Fitting a helical minibinder to CheY

A tyrosine sits at the start of a helix in Mesorhizobium CheY, a chemotaxis signalling protein, offering a binder both an aromatic ring to lean against and a hydroxyl for hydrogen bonding. CheY is the target here, and the binder is a helical protein of 69 residues. All structures and binding outcomes below are computed, not measured.

Target sequence: MEGPKLRDYSILIAEDDYTFALELRDAFVTEGAKVIHPPDTIEDTLDVIMSSSSIDGAVLSVNLQGEATFAAAEHLVRRQIPFVFLESLNSSDIPDSFKGIDRFKKSIDIAHLIEVMESLVSA

Starting binder: SEEERLERRVAFARAQARDQWERVVPYPEENSEAREPLVAVLKALVEELQELKEELREVRARNAAERGQ

Here is the predicted structure of the unmutated complex.
């Protein structure tokens, strides 16, 4: 296996399922990422985006606590931070304005997600 | 109301899961003996939270149907 794919990149993970959030965090940390404290609401996510001087990439669940995260996605776009969406069965429909943003179901192979993130943050 | 009481239970269970998550993350994954009991508690809290969220969804659906009569 090649060296750490995400060495020293700061990755925001916004996910309100704490078991899955831990799986994501562990996998990203294993690949050398610095995982930014995991917000589980849209409000906390916005606070992190606005207060953090360095976010290299993000993994953003479409909904947090039942609320859509598209305001946070708009801020990520404005800051030119690459990100992907995670969807569940009950996720809000993603607006067409985010058509070019990769989206994955939460059943995704996390190793594949990391490969996508590596490609996005290194571009 | 039934909905309001359940909303408070969901909020409390969420806070418990968040607090437990914060207890797990300082332990590196390779320190599994110290970490595993904390992860087990986290999984149980998340399961309880998901059950409460599902119950809340069901109560809200029933309440919406009653208002639509």
């Amino acid at each position: 296996m090649e060296g750490p794919k995400l060495r020293d990149y700061s990755i925001l993970i916004a996910e309100d399922d704490y078991t899955f959030a831990l799986e994501l965090r562990d996998a990203f940390v294993t690949e050398g990422a610095k995982v930014i404290h995991p917000p589980d609401t849209i409000e906390d996510t916005l606070d992190v985006i606005m207060s953090s001087s360095s976010i290299d990439g993000a993994v953003l669940s479409v909904n947090l606590q039942g609320e859509a995260t598209f305001a946070a996605a708009e801020h990520l776009v404005r800051r030119q931070i690459p990100f992907v969406f995670l969807e569940s069965l009950n996720s809000s429909d993603i607006p067409d304005s985010f058509k070019g943003i990769d989206r994955f179901k939460k059943s995704i192979d996390i190793a594949h997600l990391i490969e996508v993130m590596e490609s996005l943050v290194s571009a | 109301s039934e909905e309001e009481r359940l909303e408070r239970r969901v909020a409390f269970a969420r806070a418990q899961a968040r607090d437990q998550w914060e207890r797990v993350v300082p332990y590196p994954e390779e320190n599994s003996e110290a970490r595993e009991p904390l992860v087990a508690v986290l999984k149980a809290l998340v399961e309880e939270l998901q059950e409460l969220k599902e119950e809340l969804r069901e109560v809200r659906a029933r309440n919406a149907a009653e208002r639509g009569q």

That tyrosine is target Y18. Around it, the target presents hydrophobic L22, positive R25 and the aspartates D16, D17, D26, D40 and D44. The binder meets this surface with two helices and the loop between them. Every edit is to the binder, and each variant is built on and compared with the template, the best design so far.

1. What do E22L, E29D and L42V do together? In the binder, first-helix E22 grazes target H37, loop residue E29 rests against target D26, and second-helix L42 brushes target Y18 and L22. Result: predicted affinity decreases sharply. Binder position 22 loses its contact, V42 meets target L22, and K53 loses its bonds to target D16 and Q65. Binder D29 still holds a negative charge beside target D26, so any repulsion probably persists.

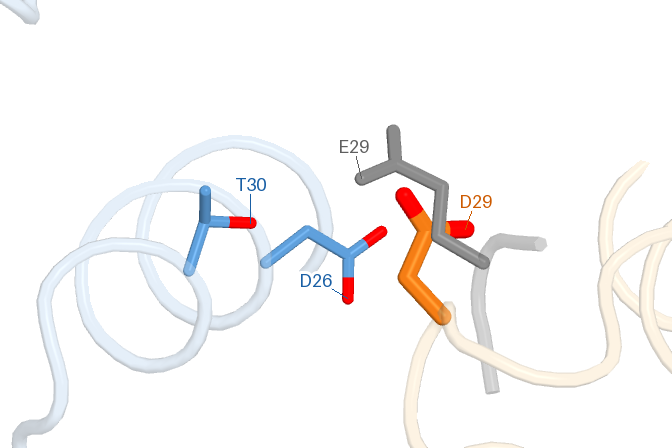
E29D near target D26 and T30, with the old side chain gray, the new one orange and target residues blue. These views use one predicted model apiece and draw its polar contacts as dashes; a bond that most other predictions lack is treated as absent in the text.

2. What if E29D, beside target D26, is paired with V39Y, which enlarges a second-helix valine just reaching target L22? Result: this variant is predicted to bind far worse. Binder Y39 lies against target L22, but D29 has no stable partner and K43 leaves target T19. The bulky ring may shift the helix, though the edits cannot be separated.

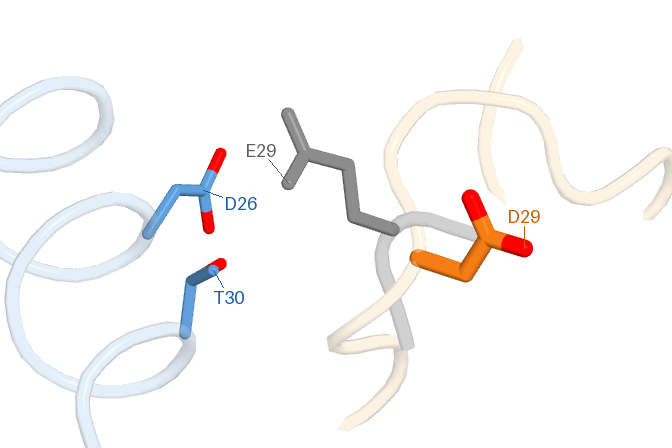
E29D shown with target D26 and T30.

3. How does the binder respond to V24I and K43V? Its V24, on the first helix, sits against target L22, while K43, on the second, leans on target T19. Result: the pair is predicted to impair binding severely. The binder cannot be placed reliably, so no contacts explain why such modest edits cost so much.

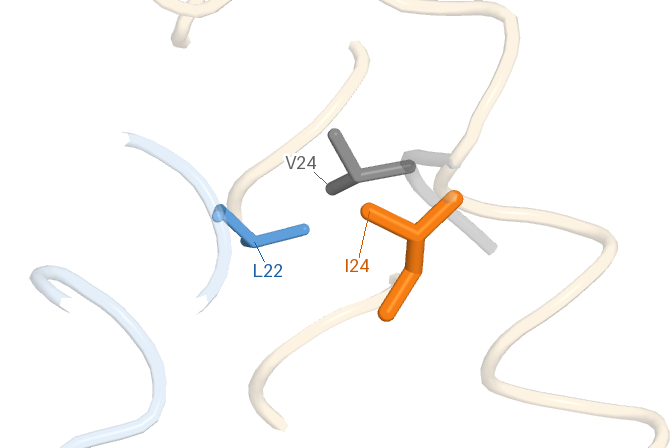
V24I beside target L22.

4. What follows from exchanging three positive side chains through R14S, R35F and K53Y? Binder R14, on the first helix, touches target Q65. On the second, R35 forms a salt bridge with target D26, and K53 bonds to target D16 and Q65. Result: the variant ranks far lower, with no dependable binding position. Losing charge pairs on an acidic surface is a plausible cause.

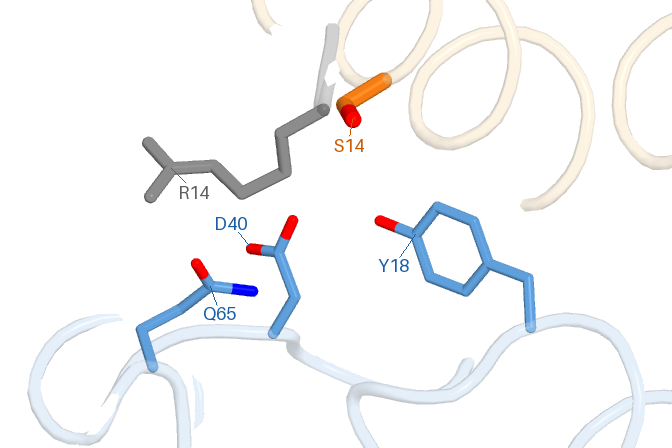
R14S with target Y18, D40 and Q65.

5. What about R14L and W21F? Binder R14 contacts target Q65, while first-helix W21 nestles among target Y18, R25 and P38 and hydrogen bonds to that tyrosine's backbone. Result: this is expected to be a much weaker binder, and its placement is uncertain. Phenylalanine is smaller than tryptophan and lacks its ring NH, which may matter, as may the lost arginine.

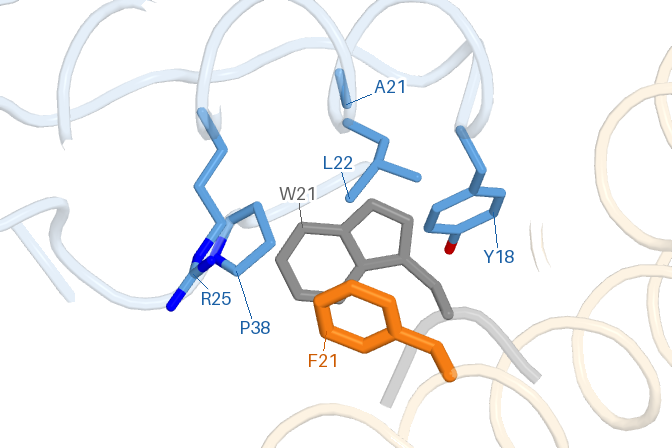
W21F, laid onto the template's pose, among target Y18, A21, L22, R25 and P38.

6. How do R18V and V24L fare? Binder R18, on the first helix, hydrogen bonds to target Y18 and forms salt bridges with target D40 and D44; binder V24 touches target L22. Result: predicted affinity decreases steeply, and no trustworthy complex emerges. Valine has neither arginine's reach nor its charge, a likely part of the loss.

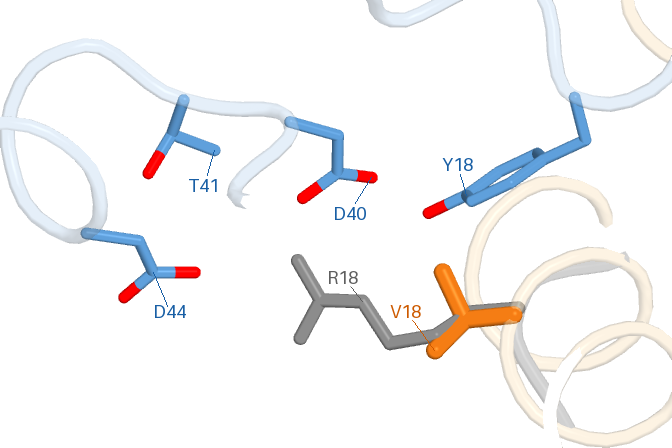
R18V, overlaid on the template's pose, near target Y18, D40 and D44.

7. What happens with R14F, E22Y and K53R? Binder R14 touches target Q65, E22 skims target H37, and K53 bonds to target D16 and Q65. Result: the design is predicted to bind much worse. Its position on the target is unresolved. Since K53R preserves the charge, the new aromatic rings are the likelier suspects.

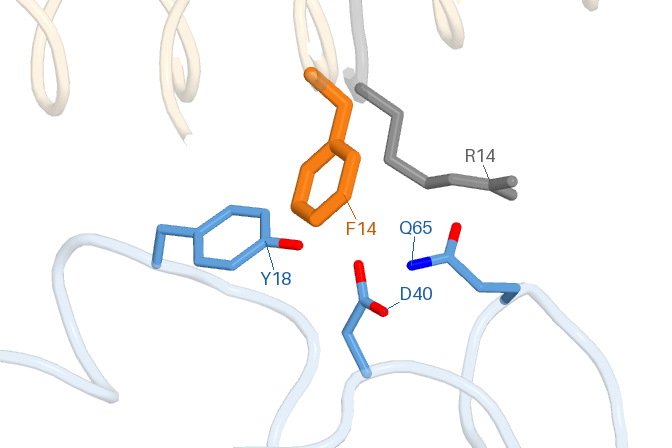
R14F, placed in the template's pose, with target Y18, D40 and Q65.

8. Where do R14V, R35Y and V39F lead? They replace the binder's contact with target Q65, its salt bridge to target D26 and a light touch on target L22, respectively. Result: the combination ranks far lower and yields no reliable arrangement. Giving up two arginines may reduce attraction to this acidic site.

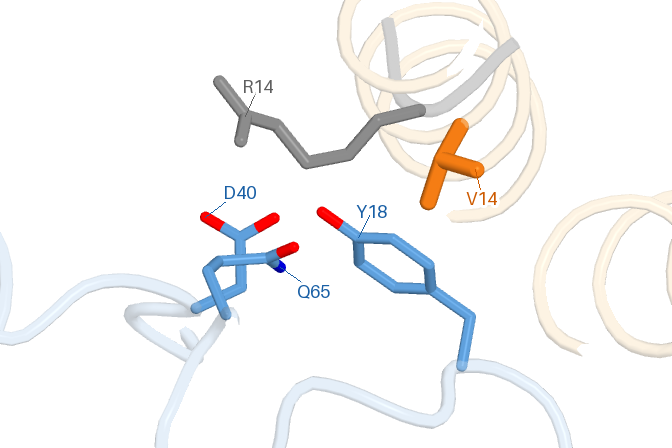
R14V, superimposed on the template's pose, near target Y18, D40 and Q65.

9. What comes of V46N, Q50M and K53R, all on the second helix? Binder V46 lies against target Y18, Q50 has no regular partner, and K53 bonds to target D16 and Q65. Result: predicted affinity increases, and all three edits enter the template. Binder N46 hydrogen bonds to target D17, T19 and the Y18 backbone, while M50 grazes target D16 and D17. Binder R53 forms salt bridges with target D16 and D40, R14 gains one with target D44, and L49 meets target Y18. Asparagine's amide plausibly suits the polar groups where the target helix begins, although no edit can take sole credit.

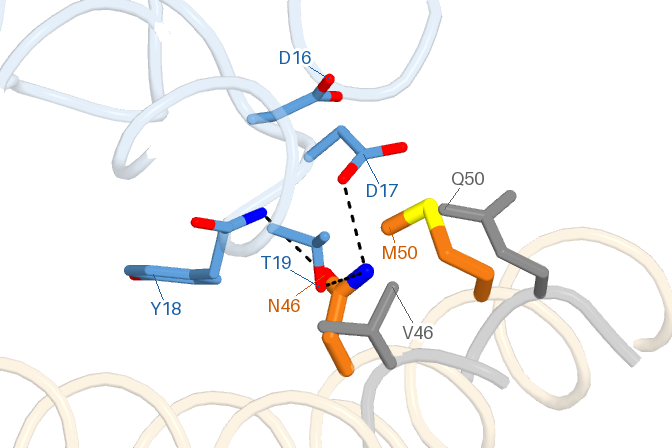
V46N and Q50M beside target D16, D17, Y18 and T19.

10. What is the effect of R14E, R18A and V39P? In the new template, binder R14 pairs with target D40 and D44, R18 lies on target Y18, and V39 touches target L22. Result: these edits are predicted to impair binding greatly, leaving no credible placement. Glutamate could repel the aspartates, and proline could distort the second helix.

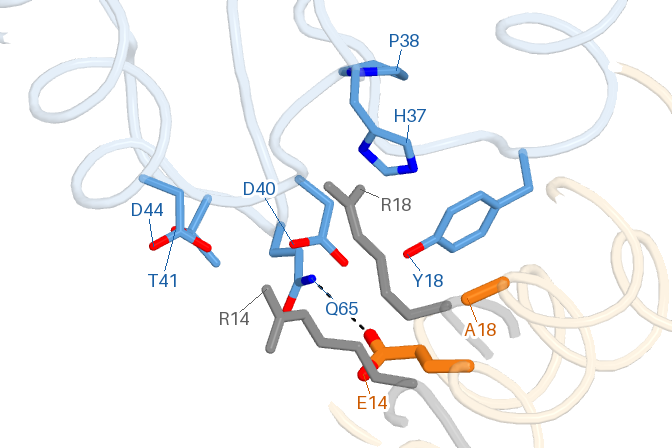
R14E and R18A with target Y18, H37, D40 and D44.

11. How about R18I, R35H and R53G? These binder arginines respectively contact target Y18, pair with target D26, and bridge target D16 and D40. Result: the variant is expected to be a far weaker binder. Its I18 still touches target Y18, but H35 hardly reaches target D26, G53 has no lasting contact, and V39 leaves target L22. The missing salt bridges probably contribute.

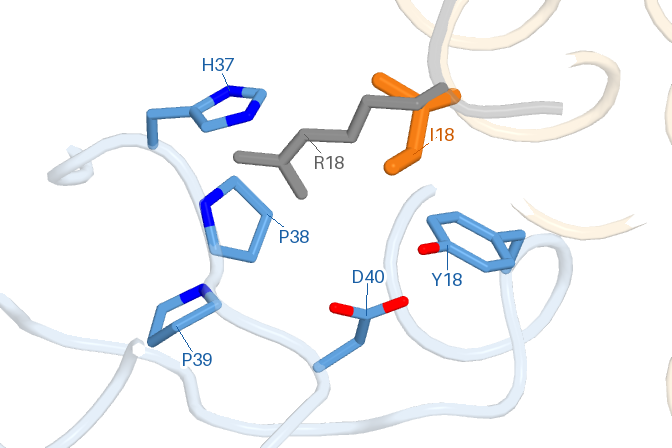
R18I near target Y18, H37, P38 and D40.

12. What do W21F, E29R and N46V bring? Binder W21 spans target Y18, A21, L22, R25 and P38, E29 abuts target D26, and N46 hydrogen bonds to target D17, Y18 and T19. Result: predicted affinity decreases greatly. Binder R29 gains a salt bridge with target D26, but F21 misses target R25 and V46 loses the hydrogen bonds. Those losses seem to outweigh any benefit from the new charge pair.

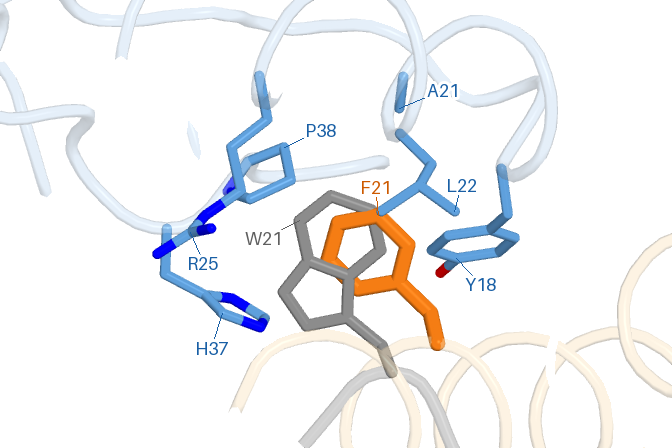
W21F among target Y18, A21, L22, R25, H37 and P38.

13. How does the template take V25L, R35P and L42R? Binder V25, on the first helix, rests on target R25, R35 pairs with target D26, and L42 touches target Y18. Result: the design ranks much lower, and its binding geometry is uncertain. A proline within a helix and a charge at a hydrophobic contact are both possible causes.

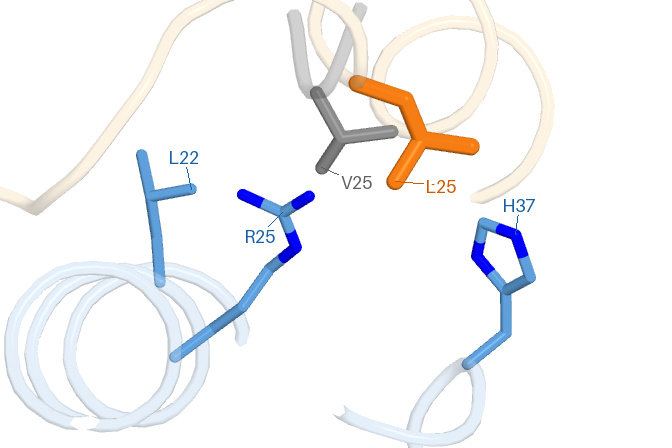
V25L, laid onto the template's pose, with target L22, R25 and H37.

14. What changes with the shorter side chains of R14K, K43S and R53N? Binder R14 pairs with target D40 and D44, K43 touches target T19, and R53 pairs with target D16 and D40. Result: this variant is predicted to bind worse. Binder K14 touches target D40 without a salt bridge, while S43 and N53 only brush target T19 and Q65, respectively. Binder R18 picks up a salt bridge to target D44, perhaps cushioning the loss.

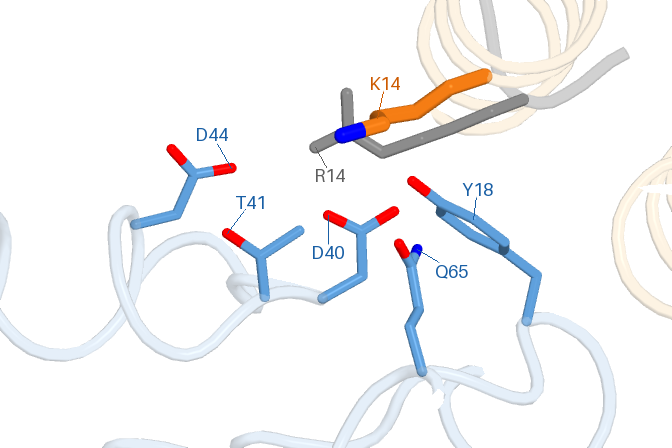
R14K near target Y18, D40, D44 and Q65.

15. What if the edits are R14Y, E22K and L42I? Binder R14 bridges target D40 and D44, E22 grazes target H37, and L42 meets target Y18. Result: the set is predicted to impair binding heavily. Binder Y14 lies against target D16, Y18 and Q65, K22 finds no stable partner, and I42 keeps its contact. Binder R53 loses its hydrogen bond to the target D16 backbone. Aromatic packing may be a poor substitute for salt bridges at position 14.

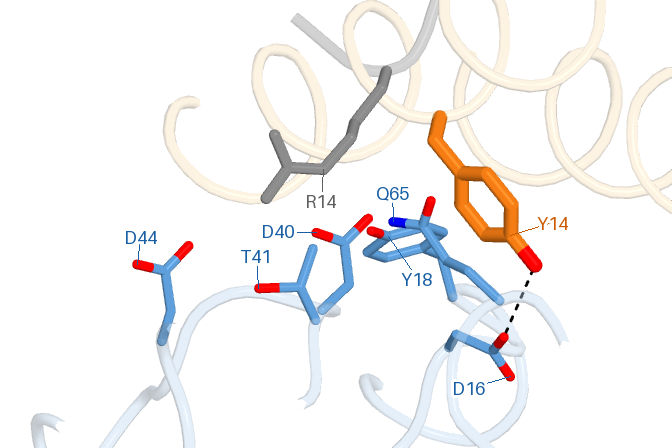
R14Y with target D16, Y18, D40, D44 and Q65.

16. How do the second-helix edits L42I, K43Y and L49V play out? Both binder leucines touch target Y18, and K43 rests on target T19. Result: a much weaker binder is expected. Each new side chain keeps the same partner, and binder R53 adds packing against target D16, so the contacts do not explain the drop.

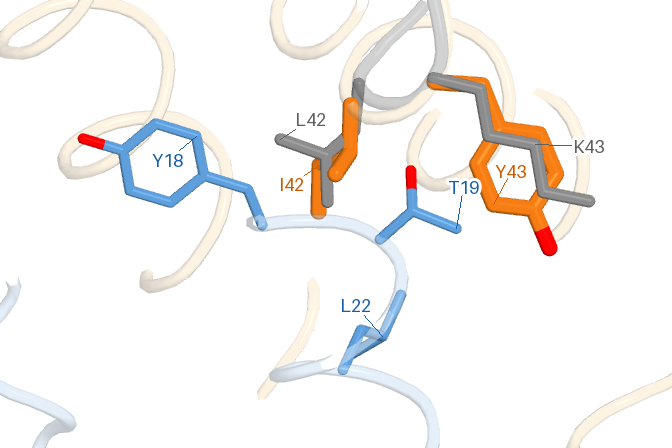
L42I and K43Y beside target Y18, T19 and L22.

17. What do A17V and E29L do? Binder A17, on the first helix, touches target Y18, while E29 holds its negative charge near target D26. Result: the pair is predicted to improve binding, and both edits join the template. Binder V17 and L29 keep those partners, although N46 stops packing against target D17 and R53 loses its hydrogen bond to the target D16 backbone. Leucine probably relieves repulsion while preserving contact, and valine may fit the tyrosine more snugly; their shares are unknown.

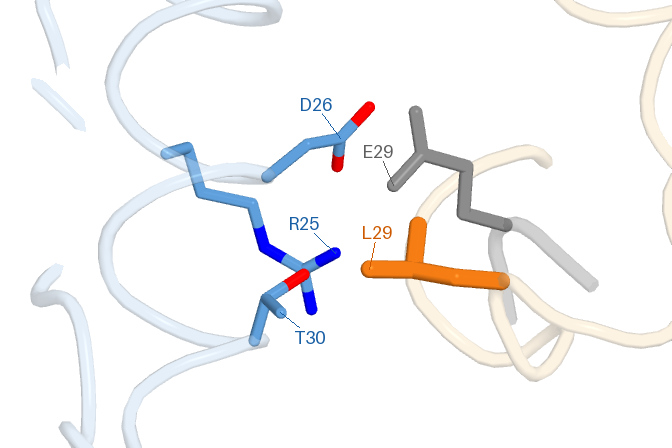
E29L near target R25, D26 and T30.

18. What is the effect of R35H with N46T? Binder R35 pairs with target D26 but also sits near positive target R25, and N46 hydrogen bonds to target D17, T19 and the Y18 backbone. Result: predicted affinity decreases sharply, with no reliable model of the complex. Histidine is shorter and mostly neutral, and threonine lacks the amide, so both sets of polar bonds may suffer.

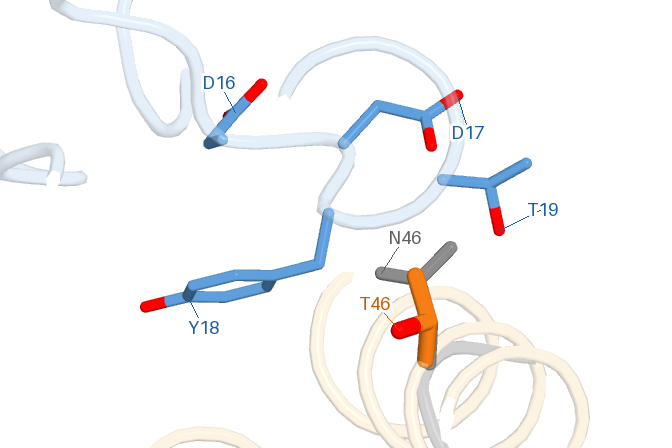
N46T, overlaid on the template's pose, with target D16, D17, Y18 and T19.

The best design overall is variant 17, which carries A17V, E29L, V46N, Q50M and K53R and is predicted to bind far better than the starting binder.

Final binder: SEEERLERRVAFARAQVRDQWERVVPYPLENSEAREPLVAVLKALNEELMELREELREVRARNAAERGQ

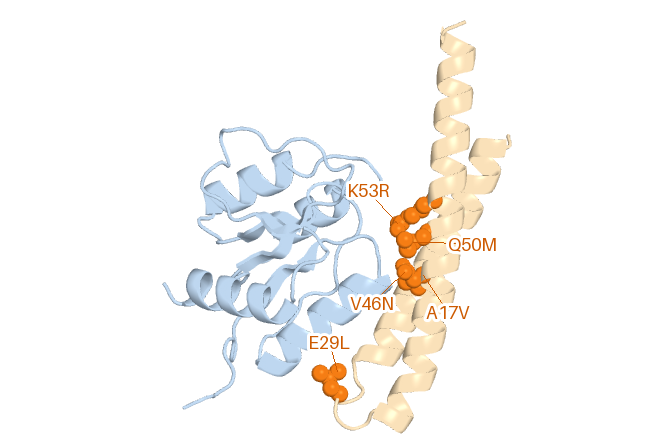
The whole final complex, with the target pale blue, the binder pale orange and side chains that differ from the start as orange spheres.

What does this target want? Because the edits come in groups, lessons about single positions remain inferences. At the centre, the predictions favor a broad tryptophan at binder position 21, reaching from target Y18 and L22 to H37 and P38. Aliphatic side chains surround it: binder V17 and L49 on target Y18, and V24, V39 and L42 on target L22.

Around that core, the predictions favor long positive side chains, with binder R14 and R53 at target D40, R14 also at target D44, and R35 at target D26. Binder R18 hydrogen bonds to target Y18 and H37. They also favor asparagine at binder position 46 to bond with the start of the target helix, accompanied by M50 against target D17, and a neutral leucine at position 29 facing target D26.

The predictions argue against placing acids beside the target's aspartates, trading those arginines for short or aromatic residues, shrinking binder W21, replacing binder N46, or putting proline in the second helix. Even conservative hydrophobic swaps around target Y18 and L22 deserve caution, since keeping a contact does not guarantee keeping the predicted affinity.